The target was a BMC domain-containing protein from Clostridium.

Target sequence: MIKTIGMIELRSIAKGIEATDFMVKASQVEVVFSRTVCPGKYIILISGDVAEVEEAINKGLSISENYVVDKLILPSIYNGLLDGIKGKIIILDFDSIGIMEFSNISSSIVAADISCKSGNVNLLRLRLGMGIGGKSYFIISGDVSSVKEALEAASHGINKKKLISKVLIPSPDKELFKNLI

Starting minibinder sequence: SLPGETDAQMRRRAWLVMLKAGARVGVSRADAEKRFNKYDNEQLRFFLELNPEVAEEVLEEEEAAGQ

Predicted complex (target, then binder):
């Protein structure tokens, strides 16, 4: 099943909660999460068919008014993206890892999607703002060339001003690897 | 690793885990086999450590089947 992700980030917690309620009443979407994020913001992530997600996001933006910090509609996502967001990680490759870190939340979602579509890599982690100051990051694994290609593709598909760092680690230490999962 | 498990038993268990794990992320049986065949025994033991939930599911399925 092809899925679309929608996201709204707000500077108001109360408006975020209100917007979530209106969004789920407006269309058939799954709320992946609706919660606070540092510093003092609120994030709403939904999934579903593209038309339903677009309708829900449009409604949510209307309710959110001028409290919107960021938004995203990302159609036809990589099949494992939602599992990565939910923390359901399966590790098939450990030859090398790639890491990208961003100053905002939406950039890592887009970059992770591009990375996983561009190479034969596995998504190990996608962390969105919780406990890391409103930043985000993802980790992928695969052989060195696949990881390198995936990170390069992602770099070209995002606003580089939001990119904090990009790292490739060939043959990562086994204990390091265990601590990342 | 399991108590008393031989290398052959470990490799069989690792194959089952890799096949089950691969299926969950859309990896074909052929691609799962390529990954399995490139790893030595130490690497396969590490793979099992990295995927404890899938490894436990495989163990439970084998116990139910009398393995």
């Amino acid at each position: 099943m092809i899925k679309t992700i929608g996201m709204i980030e707000l500077r108001s917690i109360a408006k975020g909660i209100e917007a979530t309620d209106f969004m789920v009443k407006a269309s058939q979407v799954e709320v992946v999460f609706s919660r606070t994020v540092c510093p003092g913001k609120y994030i709403i992530l939904i999934s579903g068919d593209v038309a339903e997600v677009e309708e829900a996001i449009n409604k949510g933006l209307s309710i959110s008014e001028n409290y919107v910090v960021d938004k995203l509609i990302l159609p036809s996502i990589y099949n494992g993206l939602l599992d990565g967001i939910k923390g359901k990680i399966i590790i098939l490759d450990f030859d090398s890892i790639g890491i990208m870190e961003f100053s905002n939340i939406s950039s890592s979602i887009v970059a992770a999607d591009i990375s996983c579509k561009s190479g034969n890599v596995n998504l190990l982690r996608l962390r969105l703002g919780m406990g890391i100051g409103g930043k985000s990051y993802f980790i992928i694994s695969g052989d060195v060339s696949s990881v390198k290609e995936a990170l390069e593709a992602a770099s070209h598909g995002i606003n580089k001003k939001k990119l904090i760092s990009k790292v490739l680690i060939p043959s990562p230490d086994k204990e390091l690897f265990k601590n990342l999962i | 690793s399991l108590p008393g498990e031989t290398d052959a038993q470990m490799r069989r268990r690792a194959w089952l885990v890799m096949l089950k794990a691969g299926a969950r992320v859309g990896v074909s049986r052929a691609d799962a086999e390529k990954r399995f065949n490139k790893y030595d025994n130490e690497q396969l033991r590490f793979f099992l450590e990295l995927n404890p939930e899938v490894a436990e599911e495989v163990l439970e399925e084998e116990e139910a089947a009398g393995q």

Every structure and binding outcome here came from computation, not experiment.

## Candidate 1: F47Y

Binder F47, in helix 3, rested against target L92. With tyrosine there, the design ranked about the same, and the change was not kept. Y47 hydrogen-bonded to the backbone of target I91 and touched I91, L92 and F94, but the added contacts brought no clear benefit.

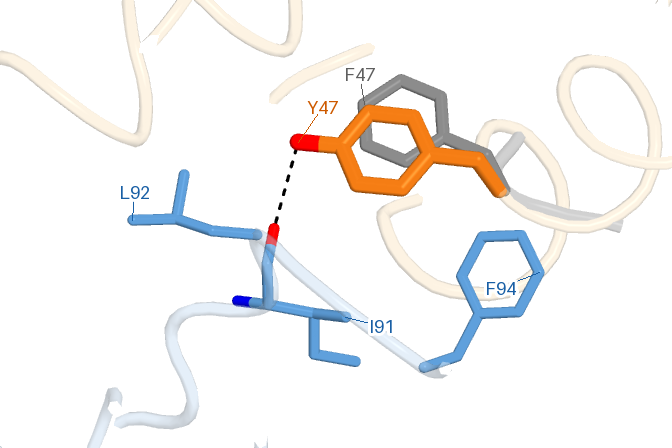
F47Y, with the old side chain in gray, the new in orange, and target I91, L92 and F94 in blue. These views use one predicted model apiece and draw its polar contacts as dashes; the description keeps to bonds found in a majority of the models.

## Candidate 2: Y39G

Y39G removed a binder loop side chain that lay against target F94. The result was a predicted loss. No reliable pose emerged; glycine probably gave up the aromatic contact and loosened the loop.

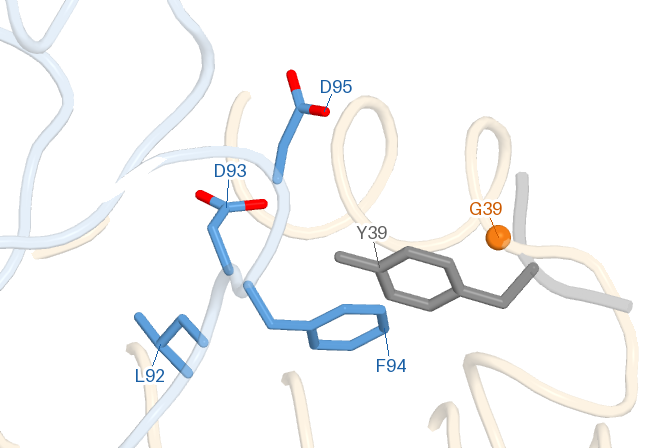
Y39G beside target L92, D93, F94 and D95.

## Candidate 3: K38E and L50R

Binder K38, in helix 2, formed salt bridges with target D93 and D95, while L50, in helix 3, touched target I91, F94 and F177. Together, the changes were expected to reduce affinity, and the binder could not be placed confidently. Repulsion from the aspartates, a charge among nonpolar residues, or both may have been responsible.

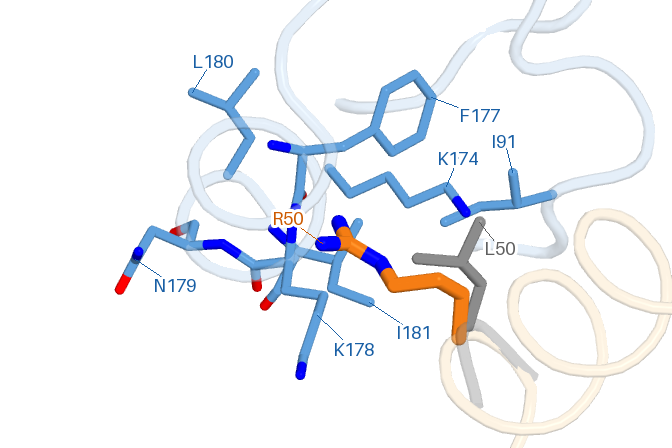
L50R laid onto the earlier design's pose, near target I91, F177, K178 and I181.

## Candidate 4: K38A and F46Y

These changes removed the same lysine's charge and added a hydroxyl to binder F46, which met target F94, K174, F177 and K178 from helix 3. The candidate ranked worse, with an uncertain pose. Either lost salt bridges or a poorly accommodated hydroxyl could explain this.

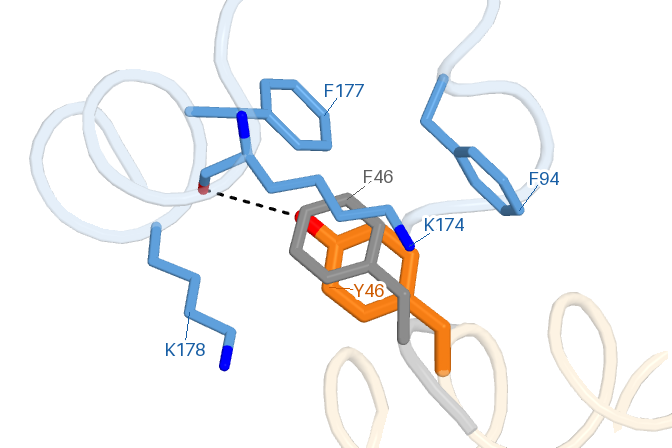
F46Y among target F94, K174, F177 and K178.

## Candidate 5: F47Y and L50I

F47Y, at the contact with target L92, was paired with a change to the leucine touching target I91, F94 and F177. A large predicted gain made this the running best. Y47 again bonded to the target I91 backbone, while I50 kept I91 and F177, left F94 and reached K178 and I181. Binder Y39 gained a hydrogen bond to target D95, as it had in candidate 1. Since F47Y alone was neutral, the gain pointed to L50I, at least alongside Y47; its branching probably suited this hydrophobic patch better.

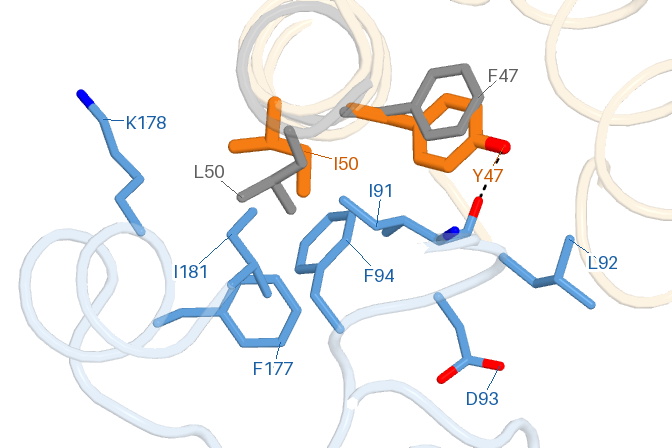
L50I and F47Y with target I91, L92, F94, F177, K178 and I181.

## Candidate 6: R24N and R35G

Binder R24, in helix 1, sat near the like charge of target K88. R35, in helix 2, touched target L92, formed a salt bridge with D93 and hydrogen-bonded to N120. Without both arginines, the design ranked far worse and had no dependable pose. Losing R35's contacts, or destabilizing its helix with glycine, may have outweighed any relief of repulsion.

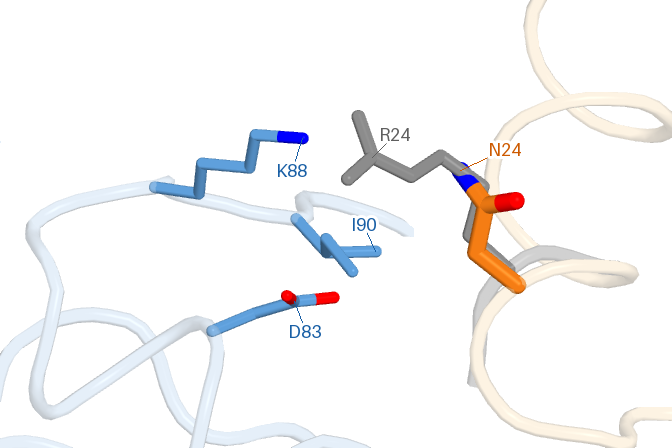
R24N near target D83, K88 and I90.

## Candidate 7: Y39F and E49A

Binder Y39 lay along target D93, F94 and D95, hydrogen-bonding to the last, and E49, in helix 3, paired with target K178. The changes produced a large predicted loss. F39 touched only F94, and A49 made no lasting contact. The two missing polar interactions were plausible causes, though their effects could not be separated.

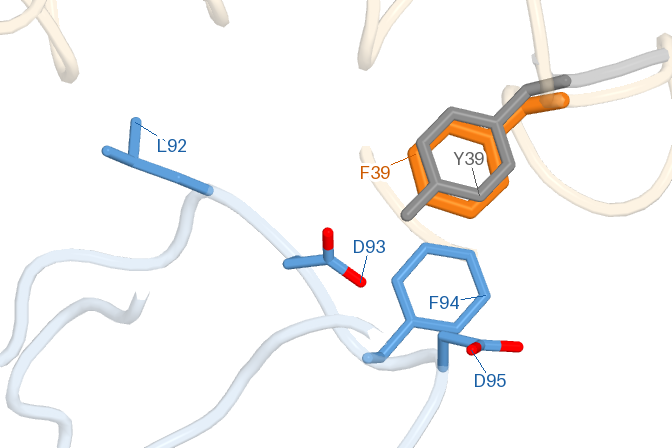
Y39F beside target L92, D93, F94 and D95.

## Candidate 8: Y39V and I50L

Valine replaced the tyrosine at target F94 and D95, and binder I50, which touched target I91, F177, K178 and I181, reverted to leucine. This was expected to reduce affinity greatly. No trustworthy pose was found, but undoing L50I and removing the tyrosine could each have contributed.

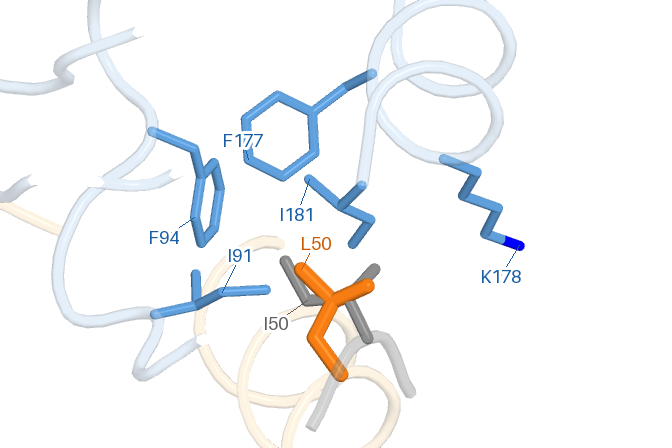
I50L among target I91, F94, F177, K178 and I181.

## Candidate 9: V25K and V27A

Binder V25, in helix 1, contacted target I90, while V27, in the following loop, only grazed target L92. The candidate ranked better and became the running best. K25 lay against target I90 and L92 and hydrogen-bonded to N122, whereas A27 had no stable contact. Lysine's long nonpolar stem and charged tip may have suited this mixed surface, although neither change was tested alone.

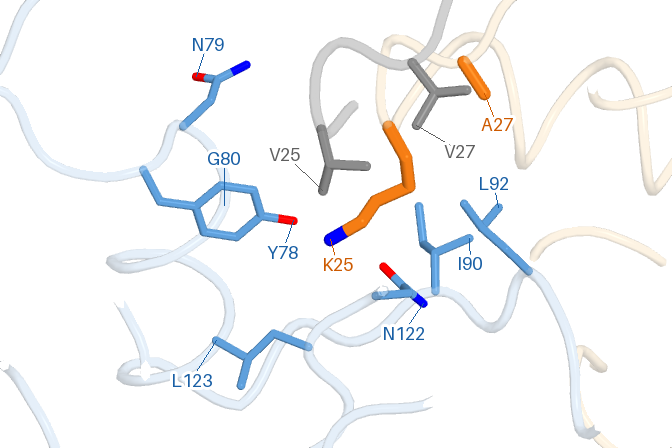
V25K and V27A with target Y78, I90, L92, N122 and L123.

## Candidate 10: G22A

Binder G22, in helix 1, made marginal contact with target L92. Alanine gave a predicted gain and was carried forward. Its own contact remained marginal, but binder D31 gained a hydrogen bond to target N120, and binder R35 a salt bridge with target D95. Alanine may have acted indirectly by steadying the helix.

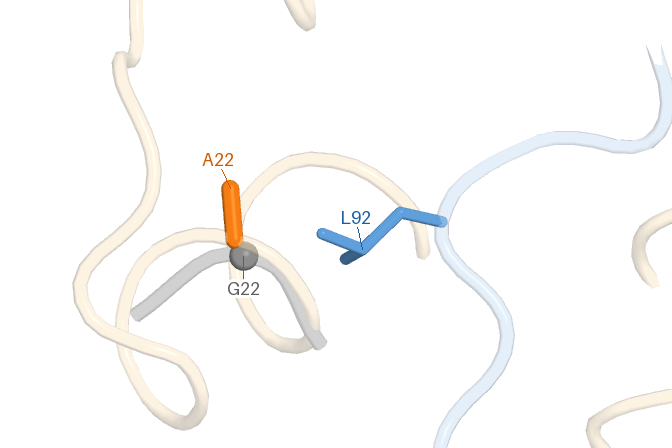
G22A next to target L92.

## Candidate 11: Y39V and I50A

Both changes shortened binder side chains: Y39 engaged target F94 and D95, and I50 met target I91, F177 and I181. The design ranked far worse, and its placement was unresolved. The smaller residues probably left one or both patches poorly covered.

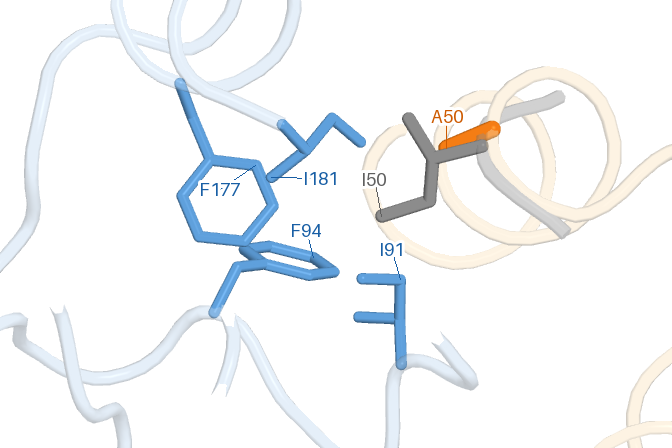
I50A laid onto the earlier design's pose, with target I91, F94, F177 and I181.

## Candidate 12: N51Y

Binder N51, in the loop after helix 3, touched target I91 and hydrogen-bonded to its backbone. Tyrosine caused a large predicted loss. Y51 bonded instead to the target I89 backbone and touched I90 and I91, while binder D31, R35 and Y47 lost contacts with target N120, D95 and L92, respectively. The bulky ring may have shifted the binder.

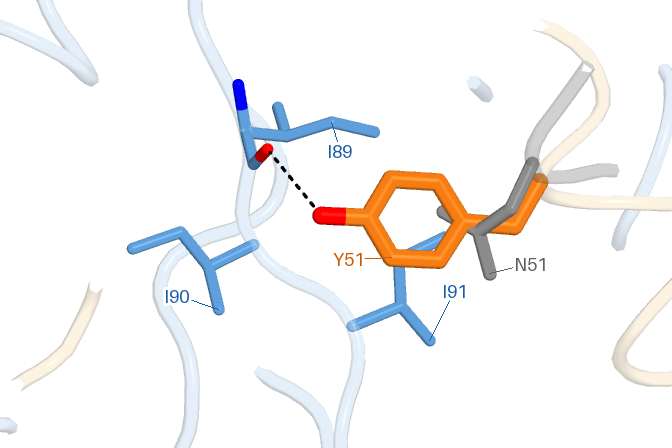
N51Y alongside target I89, I90 and I91.

## Candidate 13: R35M

Binder R35 formed salt bridges with target D93 and D95. Methionine was expected to reduce affinity sharply. M35 touched only target L92, and the bond from binder D31 to target N120 also disappeared. This single change suggested that the acidic loop favored a positive charge over a neutral chain.

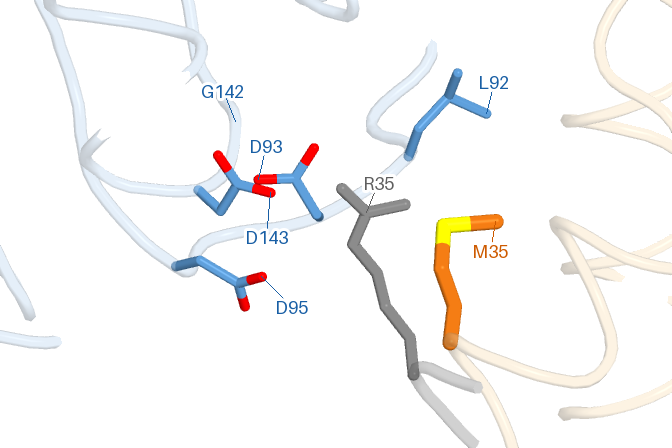
R35M near target L92, D93, D95 and D143.

## Candidate 14: R35K and E42Y

Lysine replaced the same arginine, and tyrosine replaced binder E42, which brushed target K174 from helix 3. The pair ranked far worse. Yet K35 kept the salt bridges to target D93 and D95, and Y42 rested on K174, so the contacts did not explain the loss.

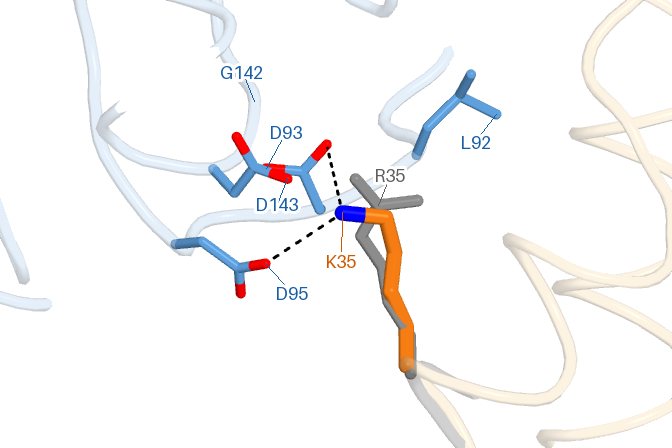
R35K near target L92, D93, D95 and D143.

## Candidate 15: I50Y

Binder I50, nestled against target I91, F177 and I181, became tyrosine. A large predicted loss followed. Y50 touched only target K178, which lost its salt bridge with binder E49. The ring was probably too large or too polar for the patch.

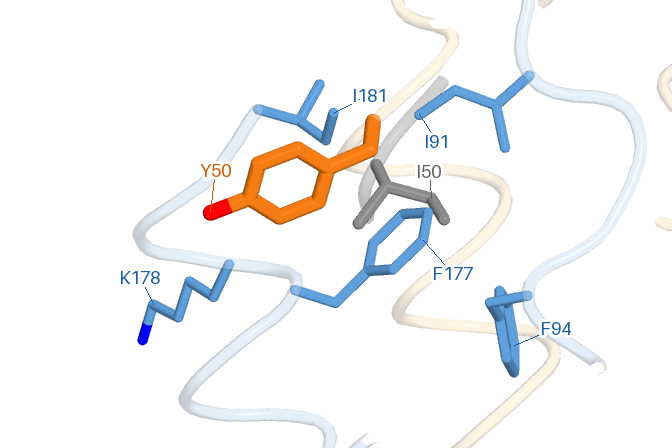
I50Y among target I91, F94, F177, K178 and I181.

## Candidate 16: Y39A and N51F

Binder Y39 hydrogen-bonded to target D95 and the F94 backbone, and N51 to the target I91 backbone. Changing both was expected to reduce affinity substantially, and no convincing pose resulted. Neither new side chain could form those bonds, which likely contributed.

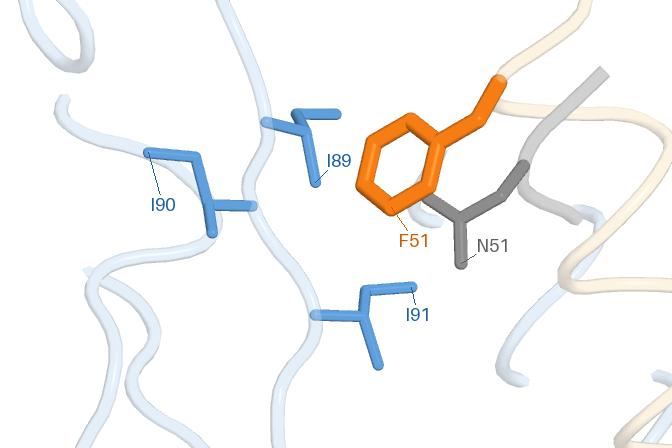
N51F alongside target I89, I90 and I91.

## The final design and what the predictions favored

Candidate 10 was the overall best. Carrying G22A, V25K, V27A, F47Y and L50I, it ranked far better than the start and had a confidently predicted interface.

Final sequence: SLPGETDAQMRRRAWLVMLKAAARKGASRADAEKRFNKYDNEQLRFYLEINPEVAEEVLEEEEAAGQ

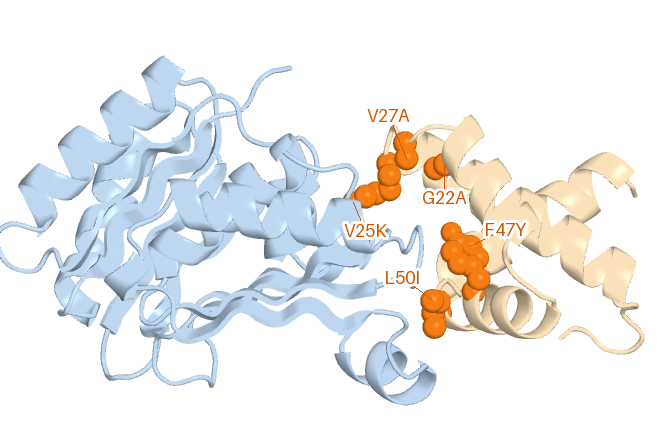
The final complex, with the target in pale blue, the binder in pale orange and side chains differing from the start as orange spheres.

The predictions favored a binder that covered the target's hydrophobic I91, F94, F177 and I181, using an aromatic ring at position 46 and isoleucine at 50. Around these, binder Y39 supplied a ring for target F94 and a hydrogen bond to D95, while binder N51 and Y47 bonded to the target I91 backbone. Complementary charges flanked the patch, with binder R35 and K38 facing the target's D93–D95 loop and binder E49 facing target K178. Alanine was preferred to glycine at binder position 22, and K25 with A27 to the original valines.

The predictions argued against glycine at binder position 39, methionine at 35, and tyrosine at 50 or 51. Other replacements of Y39, a small or charged residue at 50, and removal of the charge at 38 or 49 also fared poorly, but were tested only alongside other changes.